# Side-chain edits in a minibinder for the amidohydrolase PncC

The target, nicotinamide-nucleotide amidohydrolase PncC: MNTIEELSFNLGALLEQKDHILVTAESCTGGGVATAITDIAGSSAWFDRAFVTYSNDAKIDMLGVATETLGQNGAVSEAVVVEMAQGALQHSKGTLSVAISGIAGPGGGSEDKPVGTVCFAWASQQGWLKVETCLFEGDRAAVRQQAVMHALLILYRHVLEDEPYC

The starting design, a 67-residue minibinder: GAESEEEFREQFEEAFEKYEEAIRENADRPENDGGNPHDYREKFQKEIYEELFKLMKDEELLRRRQQ

The predicted pose of the binder on its target:
């Protein structure tokens, strides 16, 4: 079992134990998170769906990201991934979401947002919201792989720490 | 490996802190110079990811023993 497959397996066991249903919203990872999840036999017990919103129109149409948010902040921004993560919950049966938007390269970077910049949001129906911008090293494949790993690792840590909902 | 839930949680938090610190160090570099992609990928897999996944295996074994 490779490292991503092993992570997905262990995450899935925790999600099922805690009665969570995961939903994902991906842009720069192109479905890599969904692939890692669905490689695990039985993942339908803890995974509902993936939104692969590669264009701005898809973010608006599928997840309800506001046109103003995209216009003011750009697709690779914490504001947009927050709306993606919340939209994924609203448009699915998920109890827990992760959203990813970033610049995998080799092009598309700028001084303010260099290649390797990836924004994440994690949200739950119980009120969890975590937002983070990372800068990953390496080529396009390396950036995408690190983004998939990071998305799943933060979920694993959160569910593992599973504080009783008061 | 970790032999109790308490030992696991302590070891996992320590390992995860190393992971997060490595992520933050990349973000704090003055510029992303593109570096050798193979070297960065190998470092994460061999040093940080391997430690985390070893602990995830410990958690799986502890969970099965408590069932």
């Amino acid at each position: 079992m490779n490292t991503i497959e092993e992570l997905s397996f262990n995450l899935g066991a925790l999600l099922e134990q805690k009665d969570h249903i995961l939903v994902t919203a991906e842009s720069c990872t192109g479905g890599g998170v969904a692939t890692a999840i669905t490689d695990i036999a039985g993942s339908s017990a803890w995974f509902d769906r993936a939104f692969v919103t590669y264009s701005n129109d898809a973010k608006i149409d599928m997840l309800g990201v506001a046109t103003e948010t995209l216009g003011q902040n750009g697709a690779v921004s914490e504001a947009v991934v927050v709306e993606m993560a919340q939209g994924a919950l609203q448009h699915s049966k998920g109890t827990l979401s992760v959203a990813i938007s970033g610049i995998a390269g080799p092009g598309g970077g700028s001084e303010d947002k260099p290649v390797g910049t990836v924004c994440f949001a994690w949200a739950s129906q119980q009120g969890w919201l975590k937002v983070e911008t990372c800068l990953f090293e390496g080529d396009r494949a390396a950036v995408r792989q690190q983004a998939v790993m990071h998305a799943l690792l933060i979920l694993y840590r959160h569910v593992l720490e599973d504080e009783p909902y008061c | 490996g970790a032999e109790s839930e308490e030992e696991f949680r302590e070891q996992f938090e320590e390992a995860f802190e190393k992971y997060e610190e490595a992520i933050r160090e990349n973000a704090d570099r003055p510029e992303n110079d593109g570096g050798n992609p193979h070297d960065y990928r190998e470092k994460f897999q061999k040093e940080i990811y391997e430690e985390l996944f070893k602990l995830m295996k410990d958690e799986e074994l502890l969970r099965r023993r408590q069932q």

The site lay mainly on two target helices, one running through T3 to K18 and the other through Q146 to E161, with a strand and the loop residue E137 at its edge. Exposed nonpolar side chains such as L7, M149, L153 and L160 sat among polar and charged ones such as E6, N10, H150 and R157. The binder laid two helices across this surface.

Every structure and every effect on binding described here was computed, not measured. Each variant was made from the running best and compared with it, and all edits refer to binder positions.

## E13→N and R63→Q

With E13→N in the first helix and R63→Q in the second, computed binding went down. E13 had formed a salt bridge with target R157, while lying near the like-charged target E161. Asparagine gave up that bridge and hydrogen-bonded to E161. R63 had only grazed target A13 and Q17, whereas glutamine hydrogen-bonded to Q17 and lay against target Y165. The new bonds may not have repaid the lost charge pair, but either edit could have been responsible. The starting design remained the running best.

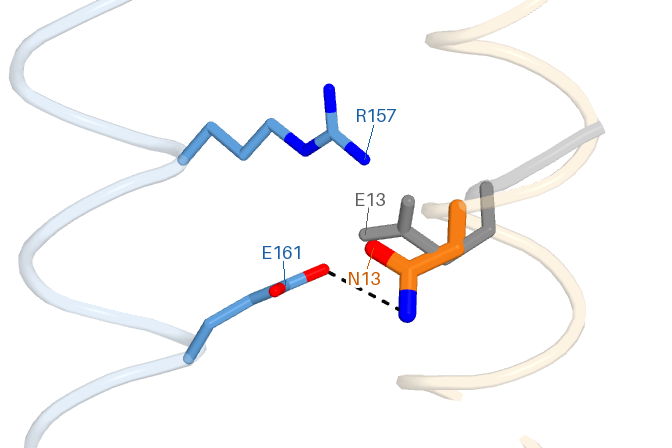
E13→N near target R157 and E161, with the old side chain in gray, the new one in orange and target residues in blue. Here and below, any dashes link polar atoms that lie close in one sampled model; a bond that most other predictions lack is treated as absent in the text.

## R63→L

R63→L alone was disfavored by the calculation. Leucine rested against target Q17, which arginine had scarcely reached, but elsewhere binder Y49 lost contact with target L153. A nonpolar side chain may be a poor match for this exposed, partly polar edge, although the local contacts gave no clear explanation. R63 was retained.

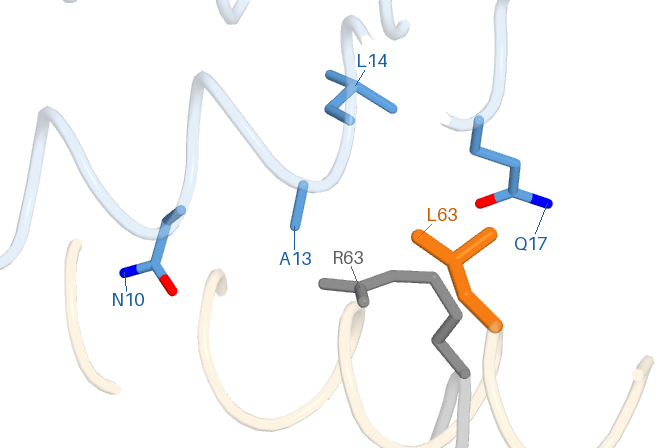
R63→L beside target N10, A13, L14 and Q17.

## Y19→E

The modelled interface deteriorated sharply with Y19→E, and no reliable binding arrangement emerged. In the first helix, Y19 had hydrogen-bonded to target H150 and laid its ring against H150 and L153. Glutamate can accept hydrogen bonds, but it offers little nonpolar surface and is costly to shield from water. Losing the ring probably mattered, and the edit was discarded.

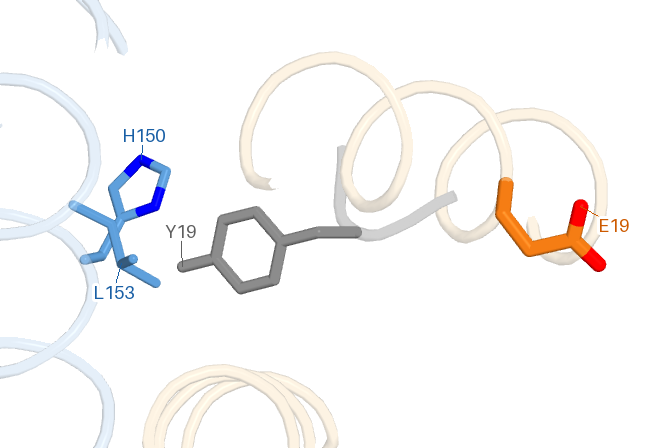
Y19→E laid onto the earlier design's pose, with target H150 and L153.

## E59→Y

E59→Y was favored by the calculation. The glutamate, late in the second helix, had hovered near target L14, Y156 and L160 with little contact. Tyrosine settled against L160, plausibly helping by covering a greasy patch with a ring instead of a charge. Farther away, binder H38 gained a hydrogen bond to target E137. This variant became the running best.

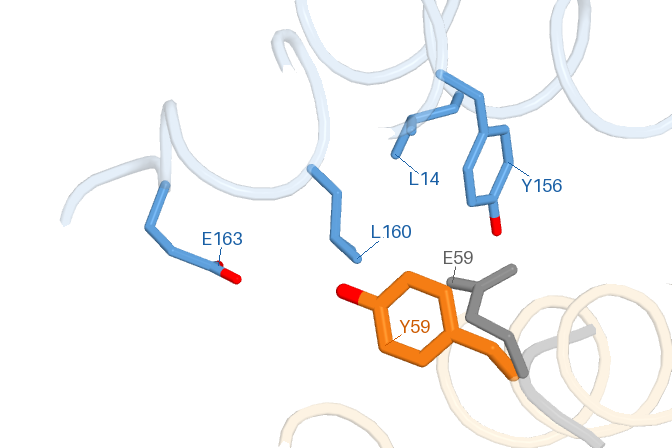
E59→Y among target L14, Y156, L160 and E163.

## M56→V

Computed binding fell with M56→V. From the second helix, methionine had reached target L7, N10 and Y156. The shorter, branched valine still met N10 and Y156 but no longer L7, suggesting that this position needs a long nonpolar side chain. The links from binder H38 and R41 to target E137 also disappeared. M56 stayed.

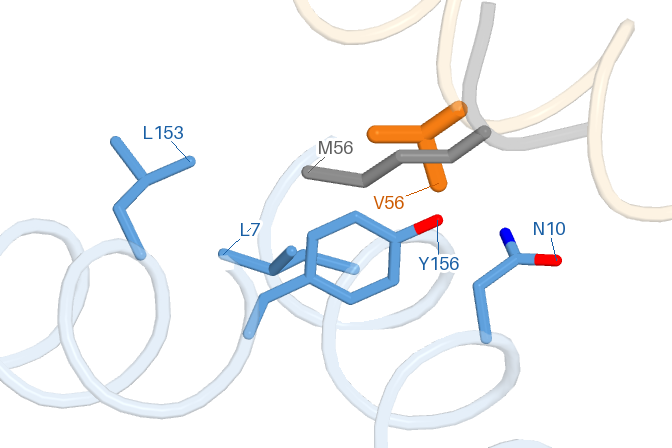
M56→V with target L7, N10, L153 and Y156.

## F16→Q and E20→Q

The pair F16→Q and E20→Q was strongly disfavored, and the calculation could not place the binder with confidence. F16 had nestled against target L153, I154 and R157, while E20, a helical turn away, had formed a salt bridge with R157. The glutamines removed both an aromatic surface and a complementary charge, so the cost could not be divided between them. Neither was kept.

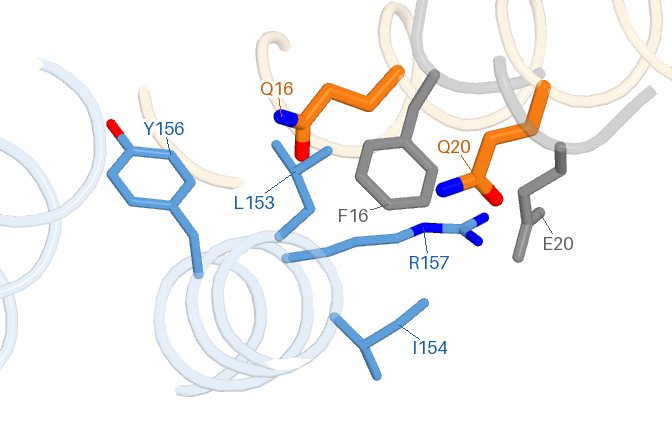
F16→Q and E20→Q laid onto the earlier design's pose, with target L153, I154, Y156 and R157.

## L52→A and K57→L

Together, L52→A and K57→L were expected to hurt severely, leaving the complex without a dependable model. L52 had leaned on target L153 from the second helix, and alanine would probably be too small to do so. K57 had only brushed target E6 and N10, polar neighbors with little to offer a leucine. Either change may have contributed, and both were dropped.

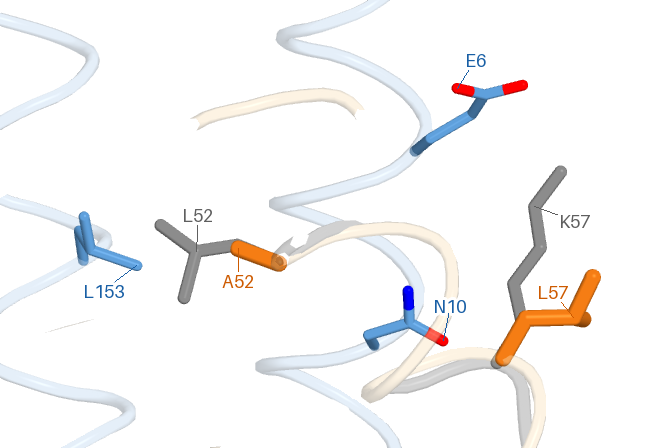
K57→L and L52→A with target E6, N10 and L153.

## Y19→I and K57→D

Combining Y19→I with K57→D drove computed binding far down. Isoleucine lost the tyrosine's interactions with target H150 and hardly reached target L153. Aspartate hydrogen-bonded to target N10 but brought a negative charge close to target E6. The result was consistent with position 19 needing more than nonpolar character, though repulsion at 57 could also account for the loss. The running best was unchanged.

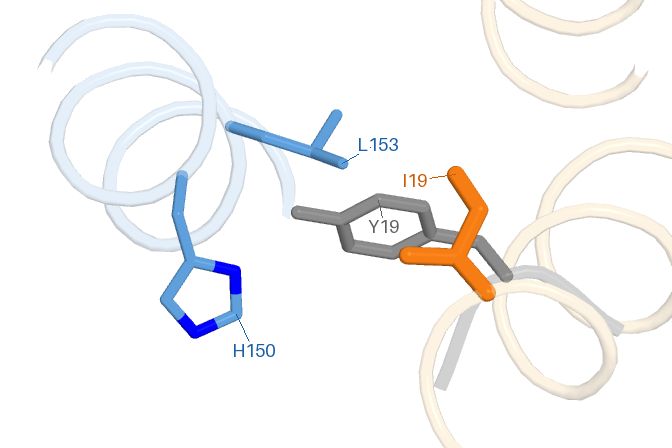
Y19→I beside target H150 and L153.

## R9→Y and M56→Q

With R9→Y and M56→Q, the modelled interface deteriorated greatly and the binder's position became uncertain. R9, in the first helix, had lain against target L160 and hydrogen-bonded to its backbone, despite the nearby positive charge of target K18. Glutamine has roughly methionine's length but would bring a polar amide toward target L7 and Y156. Both edits threatened existing contacts, and neither was tested alone or carried forward.

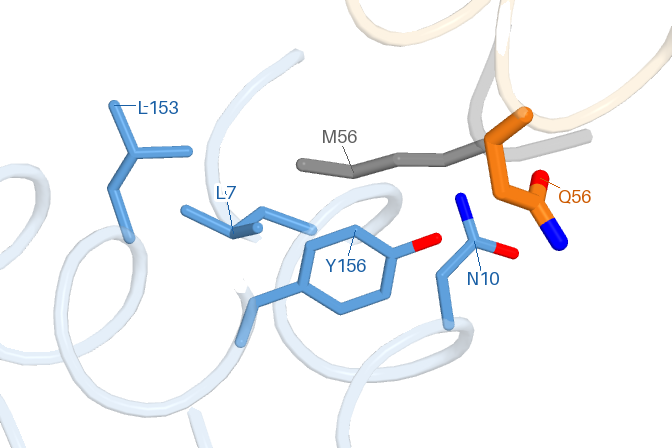
M56→Q with target L7, N10, L153 and Y156.

## A27→Q

A27→Q left computed binding about where it was. Alanine, late in the first helix, had just skimmed target L135. Glutamine reached target C134 and L135 and hydrogen-bonded to the backbone of target T133, but binder I23 lost its contacts with target C134 and F136. Gain and loss may have cancelled, and A27 was retained.

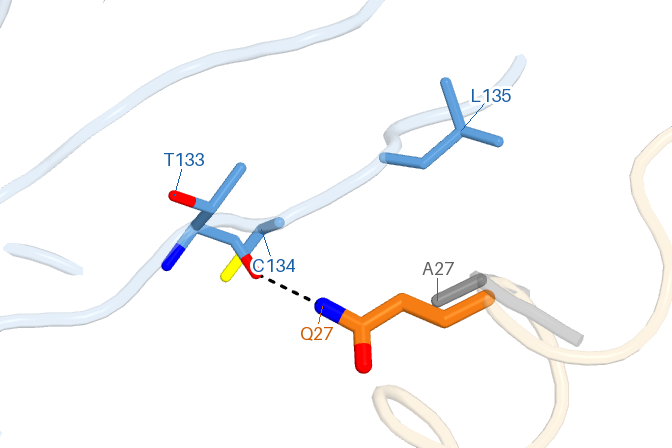
A27→Q alongside target T133, C134 and L135.

## N26→R and F53→I

The modelled interface improved with N26→R and F53→I. N26, late in the first helix, had simply rested against target E137; arginine kept that contact and added a salt bridge, a natural match for an exposed acid. In the second helix, F53 had touched target T3, L7 and M149, whereas the smaller isoleucine met target E6 and L7.

Nearby, binder Y49 gained contact with T3, and binder Q45 hydrogen-bonded to target Q146. The contacts of binder H38 with E137 and binder I23 with target C134 were lost. The benefit could have come from the charge pair, the repacking or both. Both edits joined Y59 in the new running best.

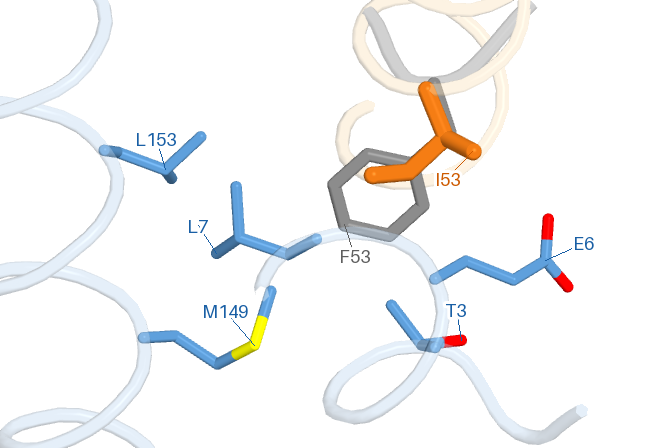
F53→I among target T3, E6, L7, M149 and L153.

## E17→D

The calculation was essentially indifferent to E17→D. This first-helix glutamate had no lasting contact with the target, and aspartate only grazed target R157. Shortening a largely unengaged side chain while preserving its charge apparently changed little. E17 stayed.

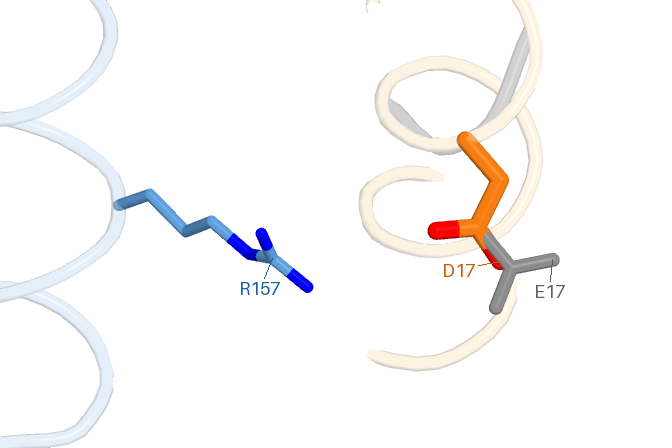
E17→D near target R157.

## E13→L and Y19→K

E13→L with Y19→K was heavily disfavored by the calculation, and the binder shifted on the target. Leucine lay against target E161 but could not replace the salt bridge to target R157. Lysine found no steady partner where tyrosine had engaged target H150 and L153. Binder F16 also lost target I154, and a new salt bridge between binder E5 and target K18 did not rescue the variant. The result fitted the earlier losses at position 19, though the edit at 13 may have shared the blame. Both were discarded.

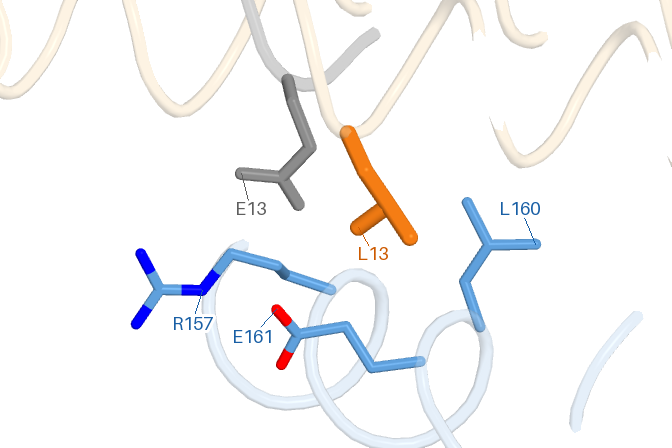
E13→L with target R157, L160 and E161.

## L52→N and R63→Y

Computed binding dropped steeply with L52→N and R63→Y, and no trustworthy arrangement was found. Asparagine replaced a nonpolar partner of target L153 with a small polar group. Tyrosine replaced an arginine that, in the running best, now lay against target Q17 and hydrogen-bonded to it. Both variants lacking L52 had fared very poorly, but each carried a second edit, so its importance remained an inference. Neither change was adopted.

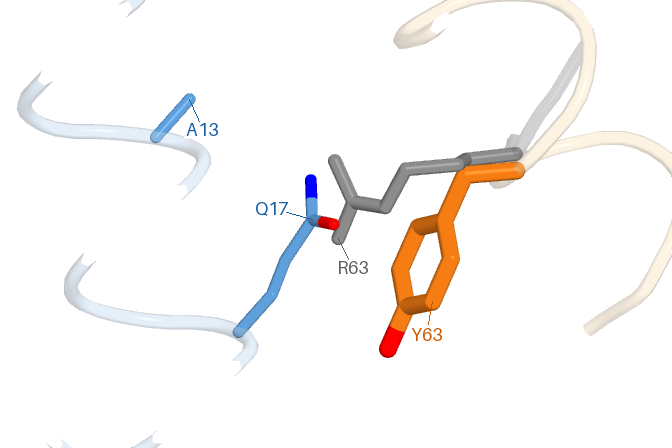
R63→Y beside target A13 and Q17.

## K57→R

K57→R was expected neither to help nor to hurt appreciably. In the running best, K57 formed a salt bridge with target E6, and arginine preserved it. Either positive side chain seemed to serve, and a new hydrogen bond from binder Y59 to target E163 brought no evident gain. Lysine was kept.

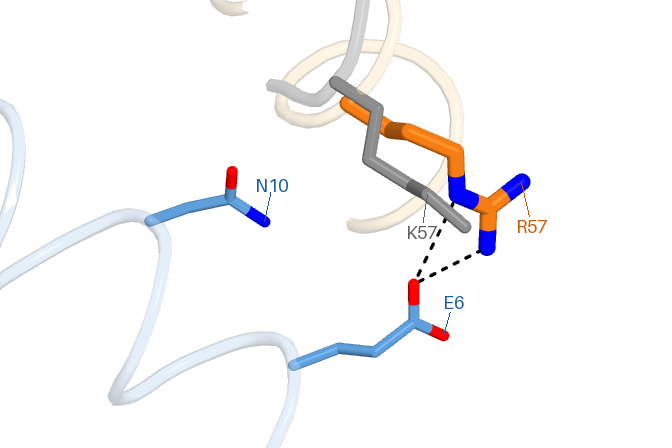
K57→R with target E6 and N10.

## A27→L

With A27→L, the modelled interface was about as good as before. Neither alanine nor leucine held a steady target contact here. Taken with the glutamine variant, this suggested a tolerant position on the rim of the site. The running best stood.

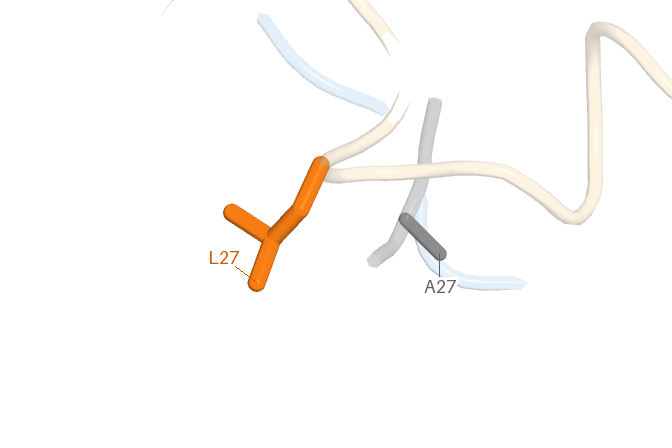
A27→L with the old binder laid onto the new pose and no target residue close enough to be drawn.

## Q45→V and E60→R

The second-helix edits Q45→V and E60→R made little difference to computed binding. Valine gave up the hydrogen bond to target Q146. Arginine touched target F9 and hydrogen-bonded to target N10, where glutamate had made only glancing contact with N10 and target A13. Meanwhile, binder K57 lost its salt bridge to target E6. These changes may have offset one another or each been minor, and the edits were not kept.

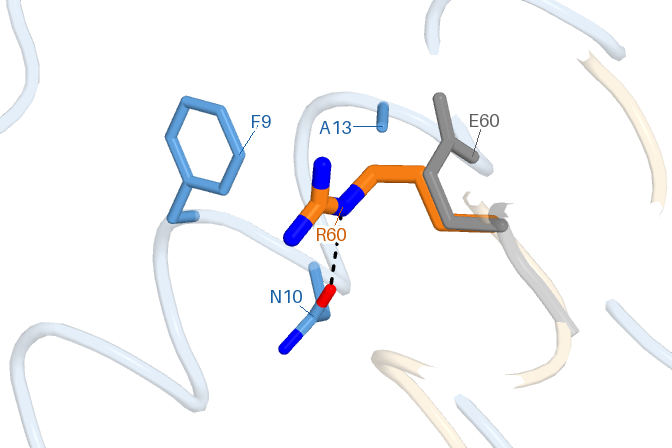
E60→R near target F9, N10 and A13.

## H38→Y

H38→Y was neither clearly favored nor disfavored. Histidine, early in the second helix, had no persistent target contact in the running best, while tyrosine lay against target E137, G138 and A142. The added contact brought no predicted benefit, perhaps because this edge was exposed to water. H38 was retained.

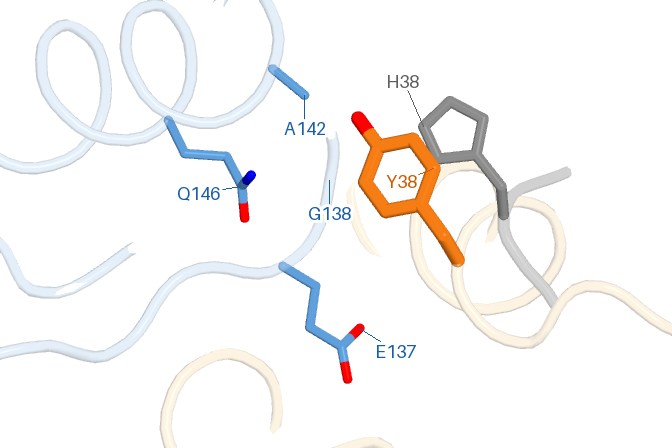
H38→Y with target E137, G138, A142 and Q146.

## The resulting design

The best design overall carried N26→R, F53→I and E59→Y. It was favored over the start, and its interface was predicted with confidence.

Its sequence: GAESEEEFREQFEEAFEKYEEAIRERADRPENDGGNPHDYREKFQKEIYEELIKLMKDYELLRRRQQ

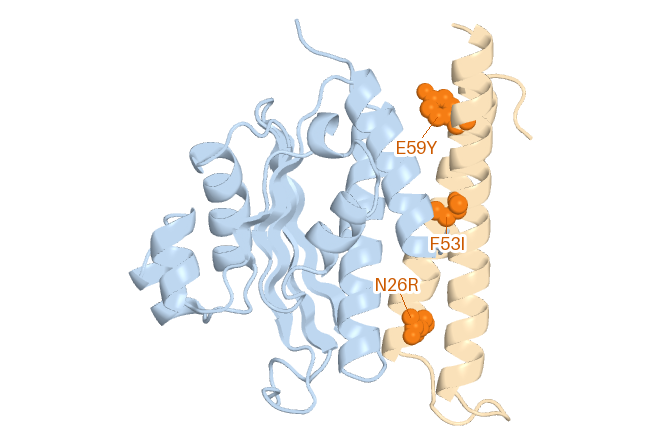
The whole final complex, with the target in pale blue, the binder in pale orange and the side chains that differ from the start as orange spheres.

## What the predictions favor against PncC

The predictions favored broad nonpolar coverage of the target helix bearing L153, Y156 and L160. Binder F8, F12, F16, Y19, Y49, L52, M56 and Y59 supplied it, although F8, F12 and Y49 were never edited. The evidence from single edits supported tyrosine at 19 against target H150 and L153, methionine at 56 reaching target L7, and tyrosine in place of glutamate at 59 beside target L160. Support for F16 and L52 came only from paired edits.

Around this core, the favored design matched the target's charges: binder E13 and E20 faced R157, binder R26 and R41 faced E137, and lysine or arginine at 57 faced E6. The contribution of each pair was not isolated, and R26 improved the prediction only in company with I53. At 63, near target Q17, every variant that replaced arginine fared worse.

The calculations argued against shrinking the core side chains or making them polar, against giving up Y19, and, less directly, against placing an acid beside target E6. Binder positions 17, 27 and 38 tolerated the changes tried, but extra contacts there did not raise computed binding.